Interviewer: The target is a diguanylate cyclase from Thalassobium sp. R2A62: MWGYEMLARTDELTGLSNRRDLEISAKRVLLDADRGAVPVSLVMLDIDRFKAVNDTHGHDIGDQVIRALADVLKSTCRENDIVARLGGDEFVCVLNNTDASEATALCNRIHEAVAGIRVNACQITVSIGLAIKPHNRQVALPDMLSLADQCLYIVKENGRNACHMLKVNAA

The starting binder is a nanobody: QVQLVESGGGLVQPGRSLRLSCAASGYTVSLGTSAWYRQAPGKQRELVASIYVPGDTKYADSVKGRFTISRDNGKNTVYLQMNSLKPEDTAVYYCNVLSGFYWGQGTQVTVSS

The predicted pose of the binder on its target:
């Protein structure tokens, strides 16, 4: 039934926004931010070595880890921020009216909260790519995603369990 | 609007080759991670190959030495060259960019004697 799939906006496992809702909502946030001349931060986040969690502990524990991370993100982000799961171990947050300093502080709080997760004695870490839209720049969603993806790659190549940030360049 | 269109799938005999293409519009493939995933009936979707911005690649163990991911920035297209195909390679193959954010509709590959 095509109608149900077109209307679904949430991830069934976590209750977070899904990819479709994220794309719609983030475009609106960016449009509104352009009008208001405010910054926006986009957080792209992966659970480190999540395949190993599933292989060692089974998919039920993996799902509990995903739900625990979703709870951390919901409790760390503000009400009008977007928190989404893209599938598997991949998450995106879109932080309204949030500059580089504020976004970096949030990423530190995420790392600290994740360090406290205990699911069946399983401990996890996350890698974070952070892209910043400055208050005085118009930036399309794919460009923010591209920059966050590049940041995430850098973190993964340099030992994981960290955050790397880049601002969208004016030139 | 970002769109990914896969092509090149089909029915082939074991030992033969196929080349999958993923043509992107609304997004420049050289600016982020591109990947091929596959999903066989009754199984979970699995990562097959990735190509990153610097050009380095990673492969699932089951396809190493047989499959090659590449991209043509001039055509804004990502490829999967699949050589020495086996029946266990039968799946729907999906193109993905930006760490799971944009997906194509998939192309069926069937390897059958």
């Amino acid at each position: 039934m095509w109608g149900y799939e077109m209307l679904a906006r949430t991830d069934e496992l976590t209750g977070l926004s899904n990819r479709r809702d994220l794309e719609i909502s983030a475009k609106r946030v960016l449009l509104d931010a352009d009008r208001g001349a405010v910054p926006v931060s986009l957080v792209m986040l992966d659970i480190d070595r999540f395949k190993a969690v599933n292989d060692t502990h089974g998919h039920d524990i993996g799902d509990q880890v995903i739900r625990a991370l979703a709870d951390v993100l919901k409790s760390t982000c503000r009400e009008n921020d977007i928190v989404a799961r893209l599938g598997g171990d991949e998450f995106v947050c879109v932080l309204n009216n949030t500059d580089a300093s504020e976004a970096t502080a949030l990423c530190n709080r995420i790392h600290e909260a994740v360090a406290g997760i205990r699911v069946n004695a399983c401990q996890i870490t996350v890698s974070i790519g952070l892209a910043i839209k400055p208050h005085n720049r118009q930036v399309a969603l794919p460009d923010m995603l591209s920059l966050a993806d590049q940041c995430l790659y850098i973190v993964k190549e340099n030992g994981r369990n960290a955050c790397h940030m880049l601002k969208v360049n004016a030139a | 609007q970002v769109q990914l269109v896969e092509s090149g799938g089909g029915l082939v005999q074991p030992g033969r080759s196929l080349r999958l293409s993923c043509a992107a519009s609304g997004y420049t493939v050289s600016l982020g991670t591109s990947a091929w995933y596959r999903q066989a009936p009754g199984k979970q979707r699995e990562l097959v190959a990735s190509i990153y911005v610097p050009g380095d690649t990673k492969y699932a163990d089951s396809v190493k030495g047989r499959f090659t991911i590449s991209r043509d920035n001039g055509k804004n297209t990502v490829y999967l060259q699949m050589n020495s195909l086996k029946p266990e390679d039968t799946a729907v193959y999906y193109c993905n960019v930006l760490s799971g954010f944009y997906w194509g509709q998939g192309t069926q590959v069937t390897v059958s004697s």

Where do they meet?

Designer: All structures and outcomes here are computed predictions, so real binding may differ. Numbering runs sequentially along each chain, with no antibody scheme. The site is mostly helical. The binder's CDR1 hydrogen-bonds to target D149 and Q150, CDR2 rests against target Y153, and CDR3 covers a patch that includes target L22, L86 and L145. This design is our first reference.

Interviewer: Would Y27I, P54R and G100F together hurt the binder's predicted grip?

Designer: Yes, binding should weaken, so the reference stays. Binder I27 reaches target P142, R54 lies against target Y153 as the proline does, and F100 meets target G87 and E90, where glycine makes little contact. However, binder K58 loses its salt bridge to target E157, and binder F101 leaves target L141. Those losses may outweigh the gains.

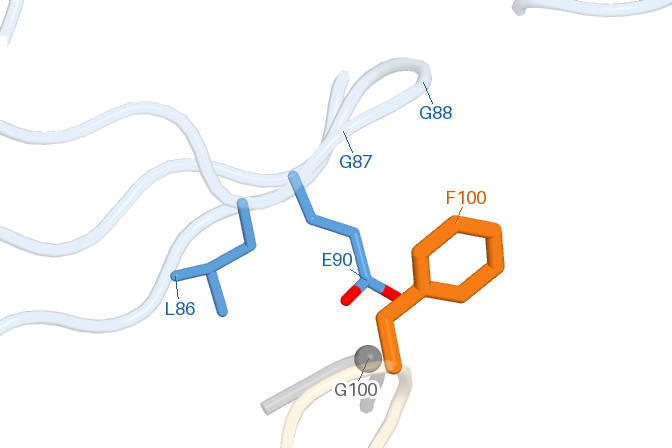
G100F near target L86, G87, G88 and E90, with the old side chain gray, the new one orange and target residues blue. Each close-up shows one of several predicted models, with close polar atoms joined by dashes; the text counts only contacts that most of the models share.

Interviewer: Would L98Y be worth keeping?

Designer: No, predicted binding declines sharply. The leucine, in CDR3, sits against target L145, S146 and D149. With tyrosine, the binder has no reliable placement, perhaps because the larger ring cannot fit against that helix.

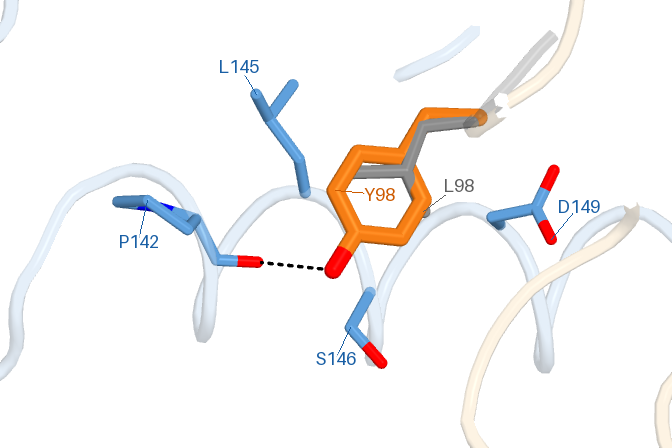
L98Y beside target P142, L145, S146 and D149.

Interviewer: Does F101M make the binder stickier?

Designer: Yes, it is predicted to be much stickier, and this mutant becomes the reference. Methionine keeps this CDR3 position against target L22, E23, L86 and L145, though the contact with L141 and the backbone hydrogen bond to R19 disappear. Binder W103 now meets target R19. A flexible side chain may suit this leucine-rich patch better than a rigid ring, but the contacts alone don't explain so large a gain.

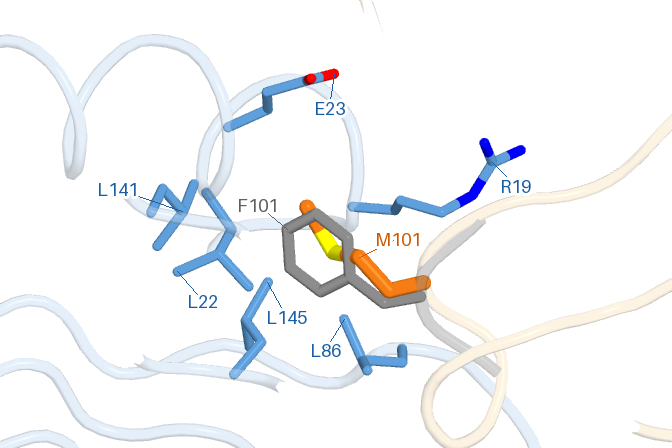
F101M among target R19, L22, E23, L86, L141 and L145.

Interviewer: Will the target be bound less tightly after P54G, K58M and S99R?

Designer: No, more tightly in the prediction, and all three join F101M in the reference. In CDR3, serine 99 only hydrogen-bonds to target D149. Arginine forms salt bridges with target D46, E90 and D149 and lies against M44 and L152. In CDR2, G54 only grazes target Y153, and M58 gives up the salt bridge to target E157. Binder L31 gains a backbone hydrogen bond to target S146, and binder Y102 shifts from target L145 to P142. A positive charge entering an acidic pocket is a plausible benefit, though this mutant doesn't isolate it.

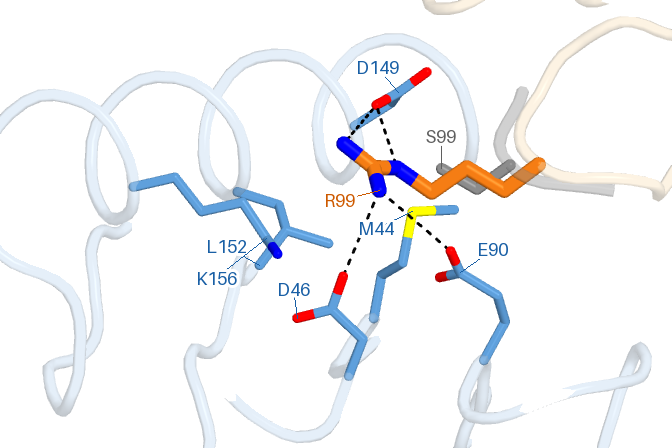
S99R with target M44, D46, E90, D149, L152 and K156.

Interviewer: Would L31S loosen the grip?

Designer: No, binding is expected to hold steady, and the reference keeps leucine. Both residues hydrogen-bond to target S146 and Q150. Leucine does so through its backbone, which may be why this CDR1 position tolerates a smaller side chain.

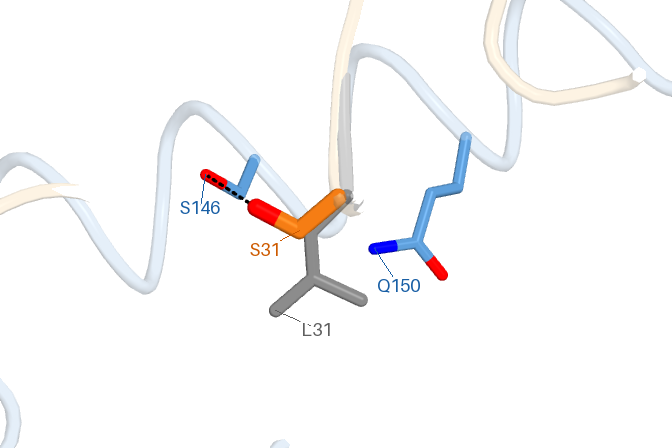
L31S beside target S146 and Q150.

Interviewer: If L31Y, Y52K and V53I were adopted, would they be worth keeping?

Designer: No, modelled binding falls steeply. Binder Y31 rests on target Q150 but loses both backbone hydrogen bonds. K52 trades a ring lying against target Y153 for a positive charge near target K156, which probably repels it. Binder D56 also loses target Y153, and binder L98 loses target D149. New contacts, from I53 to target D149 and from R99 to target R19 and L86, apparently don't compensate. No single substitution can be blamed.

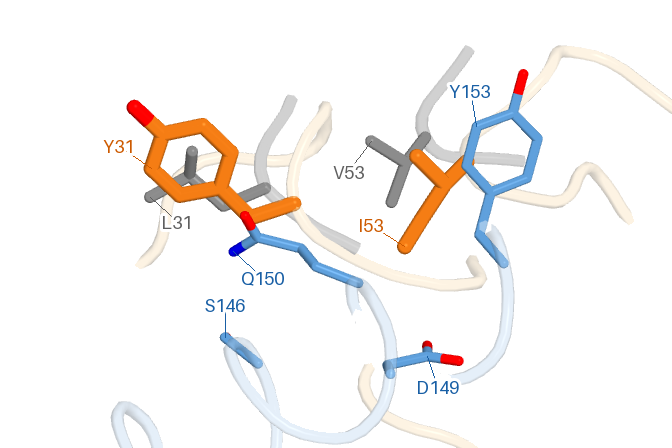
V53I and L31Y with target S146, D149, Q150 and Y153.

Interviewer: Do T33L, G54N and L98F make a stickier binder?

Designer: No, a far less sticky one by prediction, with no dependable pose. In the reference, T33 in CDR1 hydrogen-bonds to target D149 through both backbone and side chain, and leucine lacks the hydroxyl for the latter. Phenylalanine may also crowd the target helix where L98 fits, while N54 replaces a glycine with little contact. Their effects can't be separated.

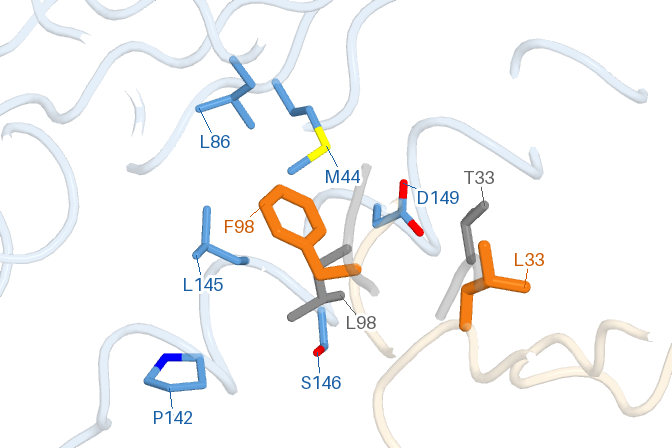
L98F and T33L near target M44, L86, P142, L145, S146 and D149.

Interviewer: Will the target be held less tightly after Y102W?

Designer: No, about equally tightly as computed, so tyrosine stays. Y102, in CDR3, touches target P142. Tryptophan keeps that contact, reaches target L145 and hydrogen-bonds to target E23, while binder L31 loses its bond to target S146. Extra contacts need not add up to a better design.

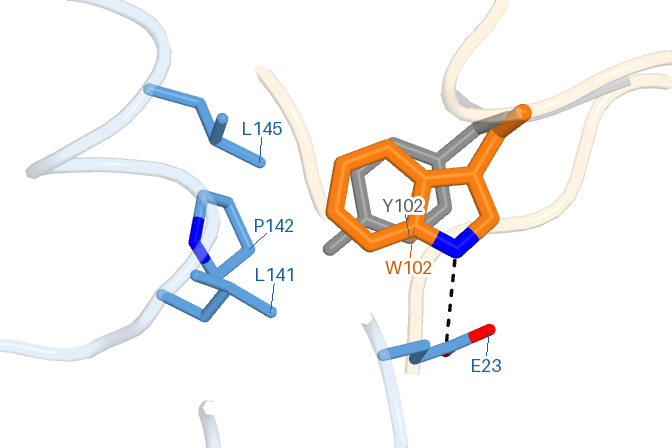
Y102W with target E23, L141, P142 and L145.

Interviewer: Would L98K hurt the binder's hold?

Designer: Yes, predicted binding weakens greatly, and no trustworthy pose emerges. Although target D149 is nearby and acidic, lysine seems a poor replacement for leucine's branched, nonpolar shape against target L145 and S146. Burying a charge there may be costly.

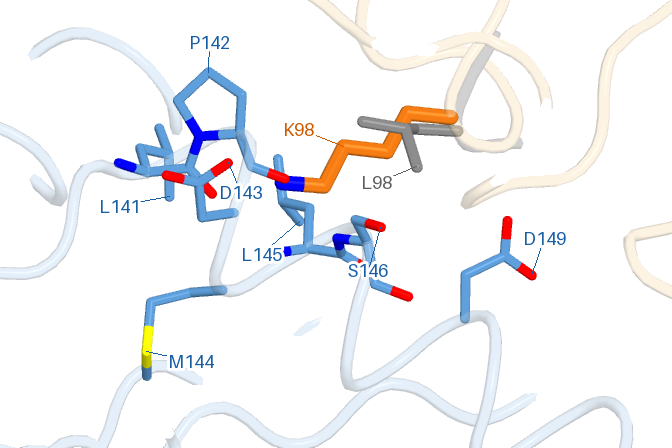
L98K, laid onto the reference pose, beside target L141 through S146 and D149.

Interviewer: Would going back with M101F be worthwhile?

Designer: No, expected binding drops a long way. In the current reference, M101 touches target R19, L22, E23 and L145, with a backbone hydrogen bond to R19. Phenylalanine adds target L86 but loses that bond. Binder L31 and R99 gain contacts, yet binder Y52 and D56 both let go of target Y153. The ring may shift how the whole nanobody sits. Methionine is thus favored in both backgrounds.

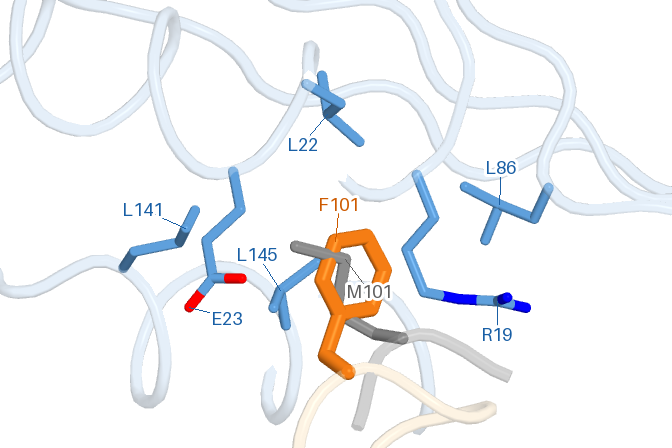
M101F among target R19, L22, E23, L86, L141 and L145.

Interviewer: Is the binder stickier with G54P, R99G and M101F?

Designer: No, it is predicted to be much less sticky. Binder P54 regains target Y153, although D56 no longer rests on it, and F101 adds target L86 and L141. Glycine at 99 gives up all of arginine's salt bridges and only brushes the pocket. That probably contributes, but M101F is already very damaging alone.

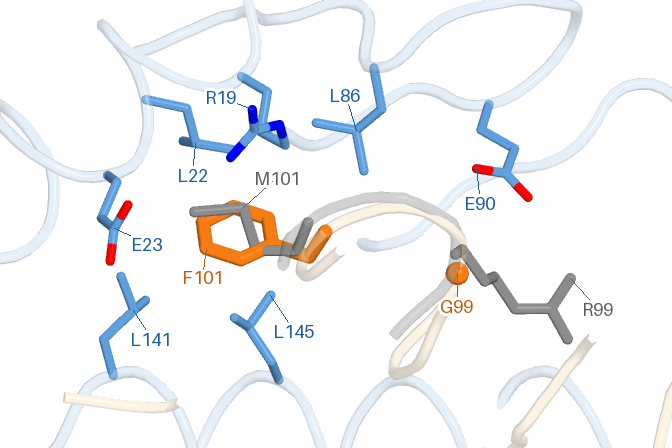
M101F and R99G with target R19, L22, E23, L86, E90, L141 and L145.

Interviewer: Will D56N leave the target less tightly bound?

Designer: Yes, less tightly in the prediction. D56, in CDR2, lies against target Y153 and hydrogen-bonds to it, despite the nearby negative charge of target E157. Asparagine removes that repulsion but hardly reaches Y153. The charged aspartate may be the better hydrogen-bond acceptor, and worth more than the repulsion costs.

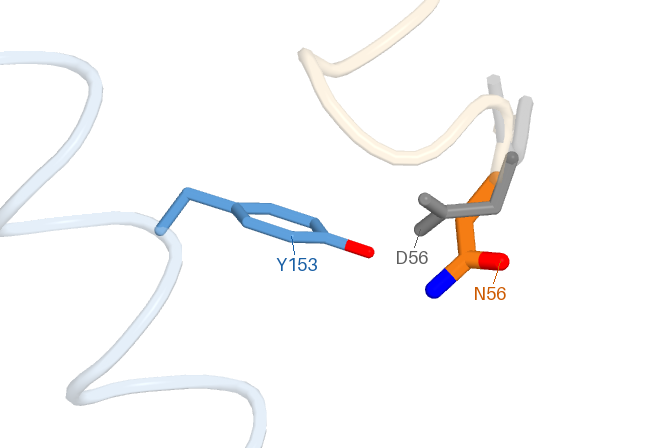
D56N beside target Y153.

Interviewer: Would Y52F, G100H and Y102T weaken the grip?

Designer: Yes, severely, according to the prediction. F52 drops the hydroxyl from a ring facing target Y153, H100 adds bulk where glycine skims target R19, and T102 shortens the side chain meeting target P142. The mutant's placement is too uncertain for contacts to show which matters.

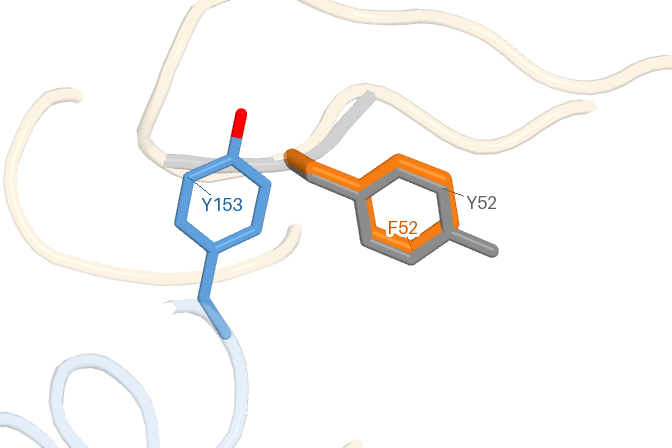
Y52F, laid onto the reference pose, beside target Y153.

Interviewer: Is R99L a substitution worth keeping?

Designer: No, computed binding declines. Leucine still touches target M44 and E90, but loses target L152 and the salt bridges to D46, E90 and D149. This mutant isolates position 99, and suggests that nonpolar contact can't replace arginine's reach and charge.

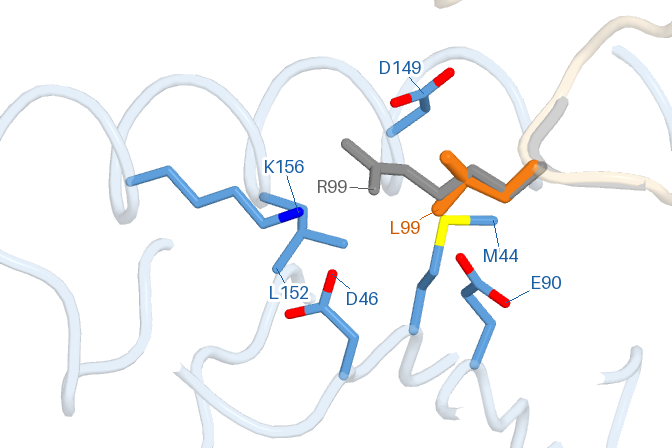
R99L with target M44, D46, E90, D149, L152 and K156.

Interviewer: Do Y27W, G54E and L98Y make it stickier?

Designer: No, the expectation is a far less sticky binder, with no settled pose. In the reference, binder Y27 and G54 only graze target S146 and Y153, respectively, whereas L98 sits against the helix. L98Y causes a large loss alone and could account for this one, leaving the other two substitutions unresolved.

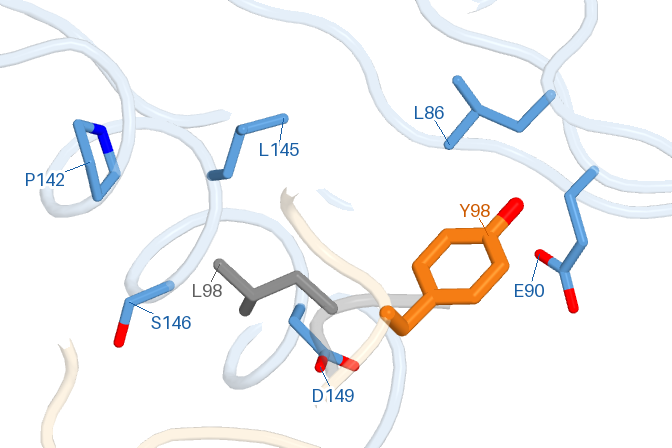
L98Y, laid onto the reference pose, near target L86, E90, P142, L145, S146 and D149.

Interviewer: Will the target be bound less tightly after L98E?

Designer: Yes, far less tightly as modelled, again without a reliable pose. Glutamate would replace leucine's nonpolar surface against target L145 and S146 and bring a negative charge near target D149. Since tyrosine and lysine also fare badly, the position probably depends on both leucine's size and its hydrophobicity.

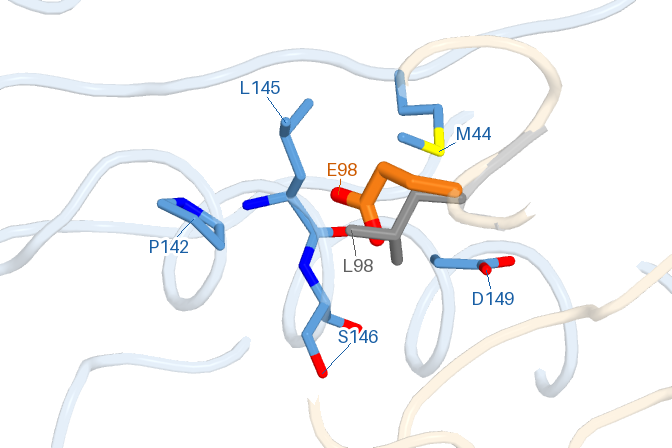
L98E, laid onto the reference pose, near target M44, P142, L145, S146 and D149.

Interviewer: Which design comes out best overall?

Designer: The one carrying P54G, K58M, S99R and F101M. It is predicted to bind far better than the start, and its interface is modelled with confidence. Its sequence is: QVQLVESGGGLVQPGRSLRLSCAASGYTVSLGTSAWYRQAPGKQRELVASIYVGGDTMYADSVKGRFTISRDNGKNTVYLQMNSLKPEDTAVYYCNVLRGMYWGQGTQVTVSS

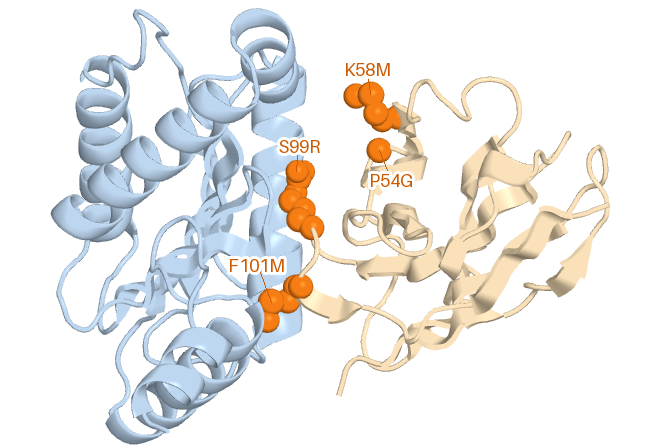
The final complex, with the target pale blue, the binder pale orange and side chains that differ from the start as orange spheres.

Interviewer: What does this target want from a binder?

Designer: The predictions favor a CDR3 with leucine at 98 against target L145, S146 and D149, arginine at 99 reaching the acidic cluster of target D46, E90 and D149, and methionine at 101 against target L22, E23 and L145. In CDR2, they favor aspartate over asparagine at 56, hydrogen-bonded to target Y153.

Binder T33 on target D149, and binder Y52 and V53 on target Y153, appear to support the interface, although no mutant changes them alone. Binder position 31 tolerates serine and 102 tolerates tryptophan, with no clear gain.

The predictions argue against rings or charges at 98, phenylalanine at 101, and a shorter, neutral residue at 99. More tentatively, because the evidence comes from combined substitutions, they also discourage bulk at 100 and a positive charge at 52, next to target K156.